# Reshaping a minibinder against phosphoglycolate phosphatase

The target is a phosphoglycolate phosphatase from Alphaproteobacteria: MNGIVFDLDGTLIESAPAICDIANGLMAELDLPALDVAETRRYIGNGASRFLEQALQARRAHSPDAFDTQFTRFMTLYDAAPPEANQPMPGSGEAIHELAAAGYSLAICTNKPMQPTRTLLKSFGWDRLFAAVVAGDTLPERKPHPEPLLKATAELGAAVTFYVGDSEVDAATAEAAGLPFLLFAEGYRKSPLNEIPHAASFSTFAELKGLIESFPVQPATT

The starting design is a 93-residue minibinder: DELERKKRLIARLLDRILDIFRRALNEGASRAAIRAAIRALLDENGLENVGFAAQYRRNPDGTFDIAFFAWDASEDSPTMQGFLIRGFDPRRR

Here is the predicted structure of the unmutated complex.
Amino acid sequence: MNGIVFDLDGTLIESAPAICDIANGLMAELDLPALDVAETRRYIGNGASRFLEQALQARRAHSPDAFDTQFTRFMTLYDAAPPEANQPMPGSGEAIHELAAAGYSLAICTNKPMQPTRTLLKSFGWDRLFAAVVAGDTLPERKPHPEPLLKATAELGAAVTFYVGDSEVDAATAEAAGLPFLLFAEGYRKSPLNEIPHAASFSTFAELKGLIESFPVQPATT
Amino acid sequence: DELERKKRLIARLLDRILDIFRRALNEGASRAAIRAAIRALLDENGLENVGFAAQYRRNPDGTFDIAFFAWDASEDSPTMQGFLIRGFDPRRR
Repeated sequence: MNGIVFDLDGTLIESAPAICDIANGLMAELDLPALDVAETRRYIGNGASRFLEQALQARRAHSPDAFDTQFTRFMTLYDAAPPEANQPMPGSGEAIHELAAAGYSLAICTNKPMQPTRTLLKSFGWDRLFAAVVAGDTLPERKPHPEPLLKATAELGAAVTFYVGDSEVDAATAEAAGLPFLLFAEGYRKSPLNEIPHAASFSTFAELKGLIESFPVQPATT
Repeated sequence: DELERKKRLIARLLDRILDIFRRALNEGASRAAIRAAIRALLDENGLENVGFAAQYRRNPDGTFDIAFFAWDASEDSPTMQGFLIRGFDPRRR
């Protein structure tokens, strides 16, 4: 009946340590200082190319001449990375299984590239839970453009769809697409909660199903 | 209280919001145009701090499923007004 689209990094999955390892593989090849996890979190959300650009800029190593080669190498490391450094956010796996068992149609909308996305979903046994996966390289447009979210929504075929994410990028995407945004407060946002537009927020995944069901979804009498 | 006042006011506007969907879907208007029209209606009624979602999908038979939800932007609670209509035919009253 209802659909739910989820962001991955910072929402369903704690991925910053894994992305940090990947980025540091490249930093070591370039003889540049390593990132820590806190720095890594600050760069997640706007896609892999923007992530790498920020990491190189912070090291005063960004060069337009070298960037395409460095990005190709980064993506090679990203695609080859073992998934084991990633972990579900506390309770997220239980929540998506609970929602699927209750009859919700589920989808992914992420700026993460498709190959690492598929590897990660398979590693957690989540690969059959999602009716649709829209990744950072599925369309020319990425979040905060609304088209990735609209595509994920259309593939669910649900009458009402919620968007669950953790960041300013997700909030802007939901607003542009016209979906109610449910903000996971314990992810990678940089702004205070009251500066990020949302329909509701939550801090534990155990409360997510009840939160969704508290929305007024009854048909109007016409 | 202020929340209840907003709920009652939004309830009075639901037919007008439905009319926005009807006209827009008949005319092939964009999702952005529907959102802008609802934003304008809410604003002109003193509901500038009310957030909302407006969704639709086209069914194979040419009808639409449409949904509207409103919430108080100053509160973290989805207790405001809304509707979900399945099989909405914008060509019919």

The binder lays three strands against target strand residues such as Val160 and Thr161, the loops around Gly157 and Pro180, and the C-terminal tail from Phe215 onward. Its second helix reaches the target's Leu150 and Glu175.

All structures and binding outcomes here come from computational prediction, and none has been measured in an assay. Each variant is built on, and compared with, the best design so far, called the template. Mutations are always in the binder.

## 1. Arg35Ser and Asp65Gly

Arg35, on the second helix, hydrogen bonds to the backbone of target Glu175 and rests against Gly178. Asp65, on the second strand, lies against target Ala159. Shortening both is computed to be unfavorable.

Neither replacement keeps a steady contact. Serine probably lacks the reach, and glycine may also loosen the strand, but the two effects cannot be separated.

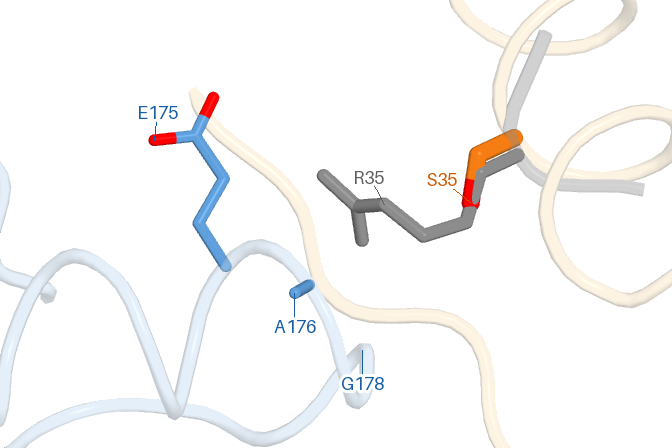
Arg35Ser beside target Glu175 and Gly178, with the old side chain in gray, the new one in orange and target residues in blue. In every panel, a dashed line is a polar contact in that particular model; the text goes by what most predictions agree on, which may be fewer bonds.

## 2. Leu18Tyr, Gly82Leu and Leu84Asp

Leu18 grazes target Thr222, and Gly82 grazes Pro216. Leu84, on the third strand, sits against target Val160 and Val217 and shares a backbone hydrogen bond with Ala220. This variant ranks lower.

Asp84 retains only Val160, Leu82 brushes Gln218, and Tyr18 has no lasting partner. A carboxylate beside valines is the likeliest problem, since it gives up water without finding a compensating charge.

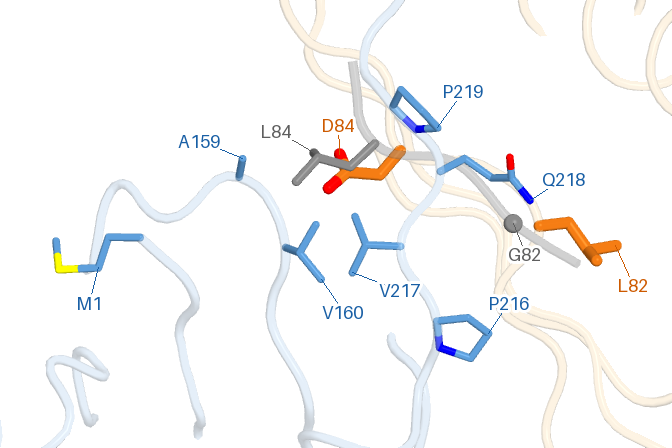
Leu84Asp and Gly82Leu near target Val160, Pro216, Val217 and Gln218.

## 3. Gln55Asn, Ala67Val and Phe69Met

Gln55, on the first strand, hydrogen bonds to the backbone of target Thr161 and leans on Leu179. On the second strand, Ala67 skims target Ala159 and Val160, while Phe69 covers Val160, Pro216 and Val217. The combination ranks below the template.

The shorter Asn55 bonds to the backbone of target Ala177 instead, and Val67 remains marginal. Met69 settles among target Phe162, Pro180, Phe215 and Val217. That seems a suitable home for methionine, so suspicion falls on the lost Thr161 bond.

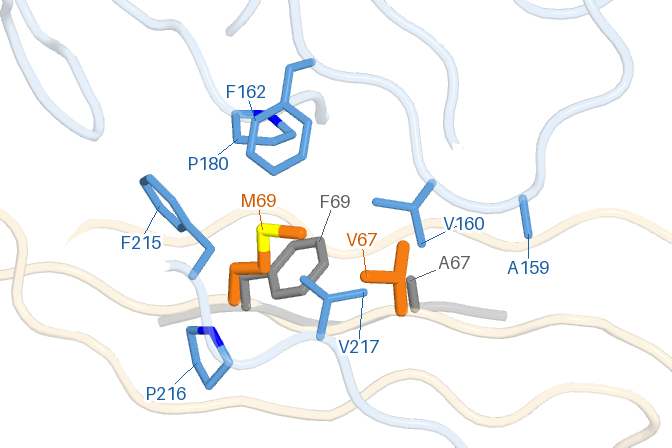
Phe69Met and Ala67Val with target Val160, Phe162, Pro180, Phe215 and Val217.

## 4. Phe69Met and Gln81Val

Phe69, over target Val160, Pro216 and Val217, is now replaced along with Gln81, which only brushes Pro216. The pair is computed to be favorable and becomes the template.

Met69 again reaches target Phe162, Pro180, Phe215 and Val217, while Val81 makes no steady contact. A flexible chain may fit this hydrophobic patch better than a rigid ring, although Val81 could contribute indirectly. The result also suggests that Asn55 or Val67 held back the previous variant.

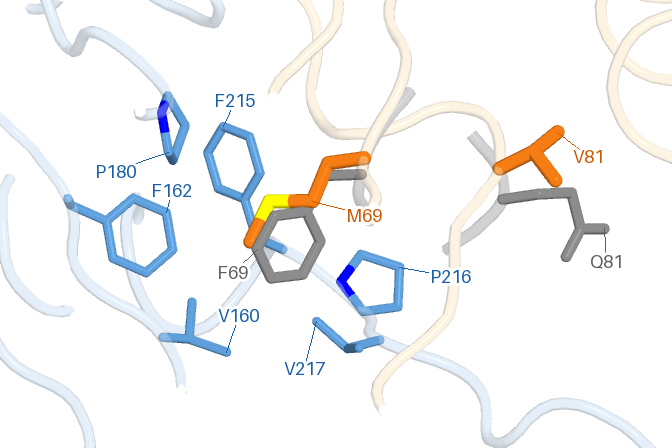
Phe69Met and Gln81Val with target Phe162, Pro180, Phe215, Pro216 and Val217.

## 5. Ala53Leu and Leu84Val

Ala53, on the first strand, fits against target Leu179 and Pro180, and Leu84 against Val160 and Val217. Though both positions stay hydrophobic, the variant ranks far lower.

The binder can no longer be placed reliably, so there are no new contacts to read. Leucine may crowd a space sized for a methyl group, or valine may fall short of its partners.

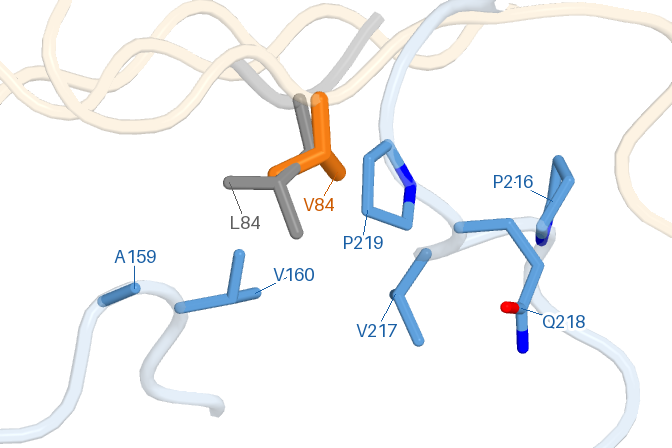
Leu84Val near target Ala159, Val160 and Val217.

## 6. Glu27Ala and Phe83Trp

Glu27, on the first helix, has no steady target contact, and Phe83, on the third strand, just reaches target Val217. The variant ranks higher, and both mutations are carried forward.

Ala27 stays out of the interface, while Trp83 lies along target Gln218 and Ala220. Binder Gly82 gains backbone hydrogen bonds to target Pro216 and Gln218, and Leu84 trades Val217 for Ala159. The larger ring plausibly steadies the tail against the strand, though it is not tested alone. The gain comes despite binder Arg35 losing its bond to target Glu175 and Asp65 leaving Ala159.

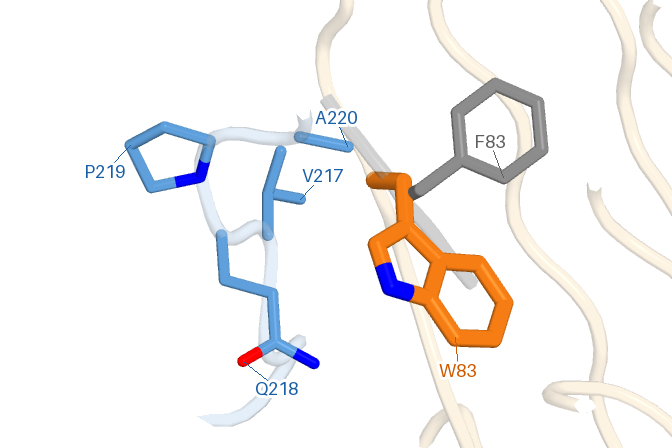
Phe83Trp alongside target Val217, Gln218 and Ala220.

## 7. Leu14Tyr, Ala53His and Arg86Asp

Leu14 lightly touches target Ala220, Arg86 skims Met1 and Ala159, and Ala53 nestles against Leu179 and Pro180. Changing them is computed to be strongly unfavorable.

No dependable binding mode emerges. A larger residue at 53 again accompanies the loss, which points to crowding, though the new tyrosine or the charge reversal could also matter.

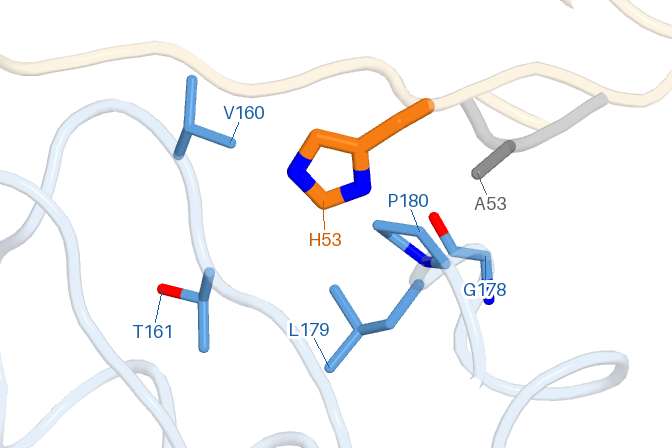
Ala53His facing target Gly178, Leu179 and Pro180.

## 8. Gln55Leu, Arg57Ser and Gly82Ser

All of these residues hydrogen bond to the target's backbone: Gln55 to Thr161 and Gly178, Arg57 to Gly157, and Gly82 to Pro216 and Gln218. The variant ranks far below the template.

Its position on the target is unresolved. Leucine has no side-chain donor or acceptor and serine is much shorter than arginine, so the first strand probably loses its polar anchors. Ser82 might also disturb the pairing with the tail.

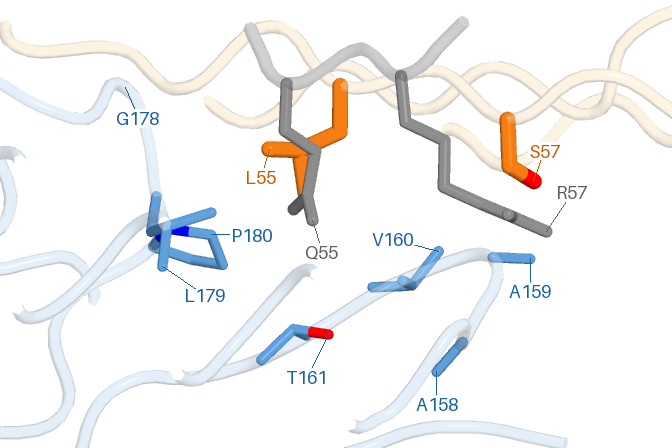
Gln55Leu and Arg57Ser near target Ala158, Ala159, Thr161 and Leu179.

## 9. Leu18Arg and Arg57Phe

Leu18 rests on target Thr222, and Arg57 both lies against Gly157 and bonds to its backbone. Replacing the two is computed to be highly unfavorable.

Phe57 still meets Gly157 but cannot supply the hydrogen bond. Arg18 only grazes target Thr221 and Thr222. Losing the bond probably matters, and a charge in place of a helix leucine may add to the cost.

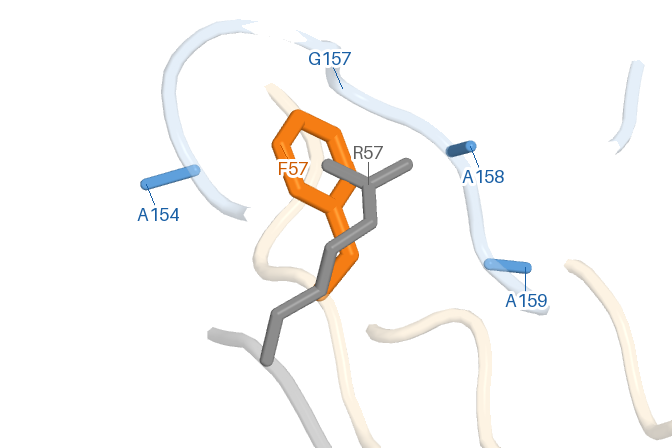
Arg57Phe next to target Gly157, Ala158 and Ala159.

## 10. Arg31Tyr and Arg57Ile

Arg31, on the second helix, leans on target Leu150, while Arg57 holds the backbone of Gly157. This pair ranks lower.

Tyr31 keeps the Leu150 contact, and Ile57 touches target Gly157 and Ala159 without a hydrogen bond. Binder Arg35 regains its bond to target Glu175, but that is not enough. Nonpolar contact appears to be a poor substitute for arginine's donor groups at 57.

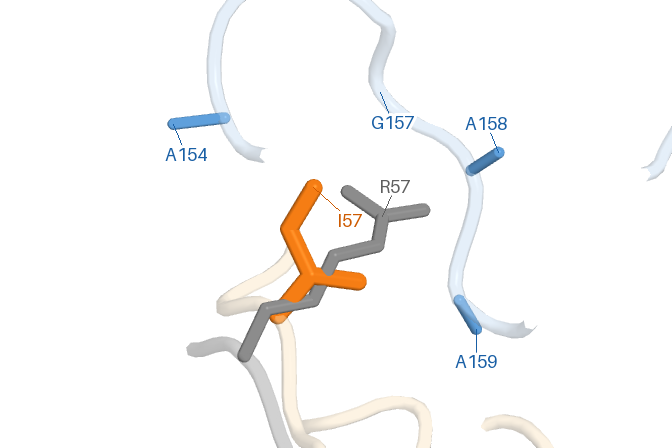
Arg57Ile with target Gly157 and Ala159.

## 11. Thr79Pro, Met80Leu and Val81Gly

Thr79, in the loop before the third strand, contacts target Phe215 and Pro216. Met80 and Val81 merely brush Pro216. Together these mutations are computed to be favorable, giving a new template.

Pro79 sits against target Phe215, which binder Trp71 now also reaches. Leu80 and Gly81 have no steady partners, and Gly82 loses its bond to target Pro216. The contacts do not fully explain the gain; proline and glycine may help the loop adopt a suitable turn.

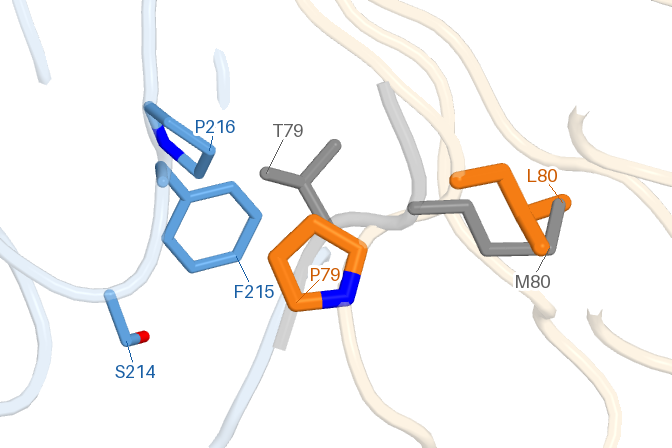
Thr79Pro and Met80Leu beside target Phe215 and Pro216.

## 12. Ala53Ile, Gln55Arg and Asp76Arg

Ala53 meets target Leu179 and Pro180, Gln55 bonds to the backbone of Thr161, and Asp76, in a loop, hydrogen bonds to His198 and Ser201. The variant ranks much lower.

The prediction does not settle on a complex. Extra bulk at 53 and 55 could push the first strand away, and arginine cannot take over aspartate's role as an acceptor.

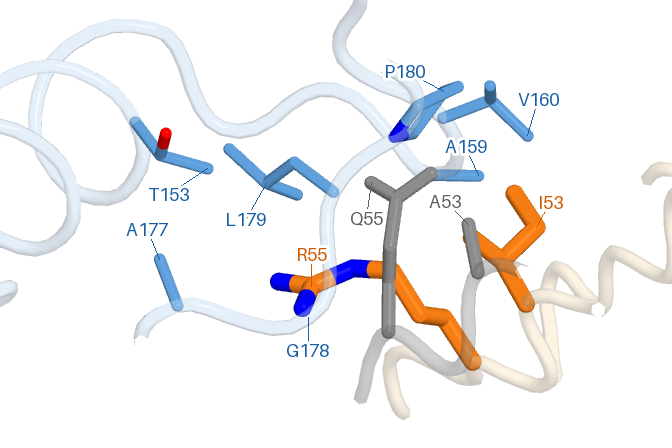
Gln55Arg and Ala53Ile near target Val160, Gly178, Leu179 and Pro180.

## 13. Trp71His and Pro79Ile

Trp71, on the second strand, spans target Pro180, His198, Ala199 and Phe215 and bonds to the His198 backbone. Pro79 also touches Phe215. Substituting both is computed to be very unfavorable.

No reliable docking remains. Histidine can donate a hydrogen bond but probably covers too little of this surface, and isoleucine removes proline's restraint on the loop.

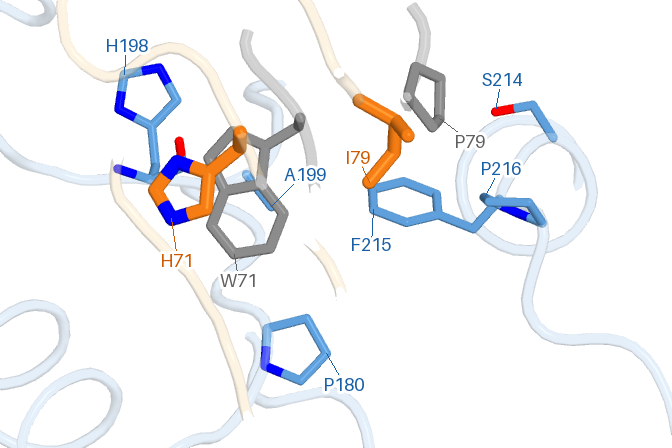
Trp71His and Pro79Ile with target Pro180, His198, Ala199 and Phe215.

## 14. Arg35Asn and Asp76Phe

In the current template, Arg35 forms a salt bridge with target Glu175, and Asp76 bonds to His198 and Ser201. The variant ranks lower.

Asn35 only skims target Glu175 and Gly178, Phe76 finds no steady partner, and binder Trp83 loses target Gln218. The missing polar links are the likely cause, though their shares are unknown.

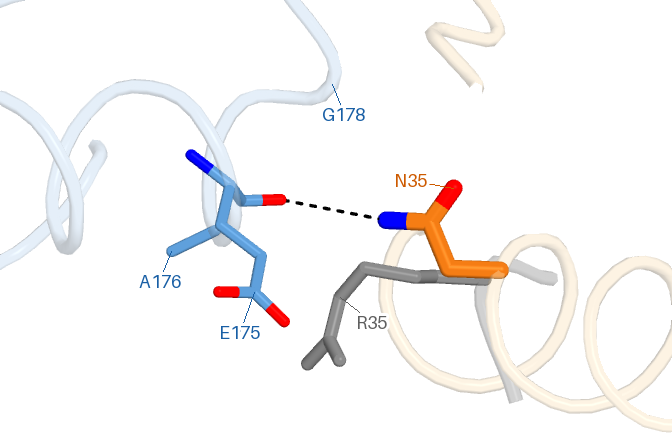
Arg35Asn near target Glu175 and Gly178.

## 15. Arg57Tyr and Met69Ser

Arg57 bonds to the backbone of target Gly157, and Met69 lies among Phe162, Pro180 and Val217. This change is computed to be strongly unfavorable.

Tyr57 shifts to target Thr153 and Ala159, and its hydroxyl does not restore the bond. Ser69 only just reaches Pro180, and binder Trp71 loses target Phe215. The variant probably suffers both from a lost anchor and from an underfilled hydrophobic patch.

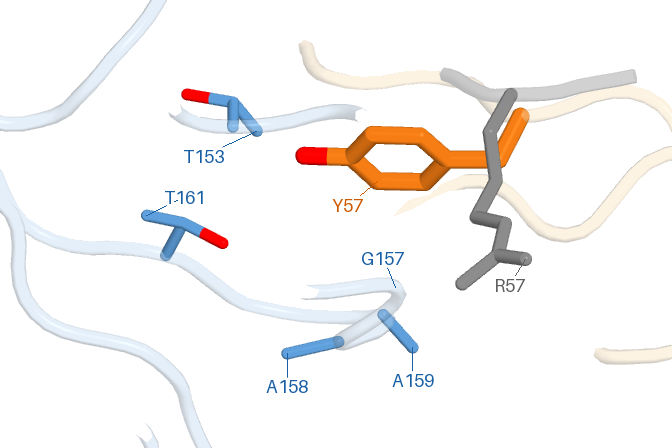
Arg57Tyr among target Thr153, Gly157 and Ala159.

## The best design

Variant 11 is the overall best. It carries Glu27Ala, Phe69Met, Thr79Pro, Met80Leu, Gln81Gly and Phe83Trp, ranks far higher than the start, and has a confidently predicted interface.

Its sequence is: DELERKKRLIARLLDRILDIFRRALNAGASRAAIRAAIRALLDENGLENVGFAAQYRRNPDGTFDIAFMAWDASEDSPPLGGWLIRGFDPRRR

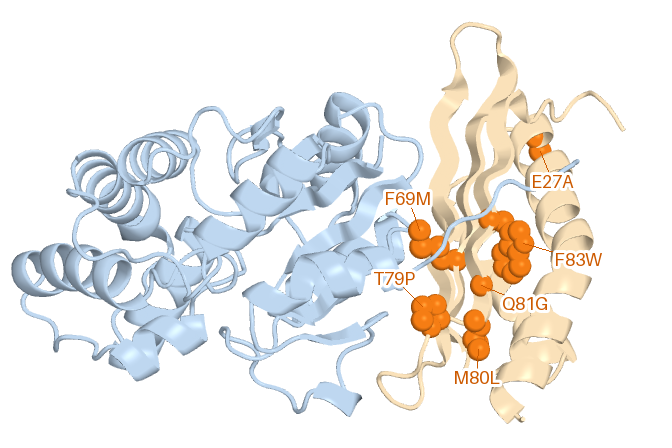
The final complex, with the target in pale blue, the binder in pale orange and side chains that differ from the start as orange spheres.

## What this target wants

The predictions favor a hydrophobic center: binder Met69 against target Phe162, Pro180 and Val217, Trp71 across Pro180, His198 and Phe215, and Leu84 on Ala159 and Val160. They also favor Pro79 on target Phe215, Trp83 along Gln218 and Ala220, and backbone pairing from binder Gly82 and Leu84 to the tail.

Around that center, the preferred side chains are polar and long enough to reach their target partners: Gln55 to the Thr161 backbone, Arg57 to the Gly157 backbone, Arg35 to Glu175, and Asp76 to His198 and Ser201.

The computed rankings argue against enlarging Ala53, shrinking Met69 or Trp71, shortening or charging Leu84, and trading the polar anchors for hydrophobic bulk. Because every variant combines mutations, each of these preferences remains an inference.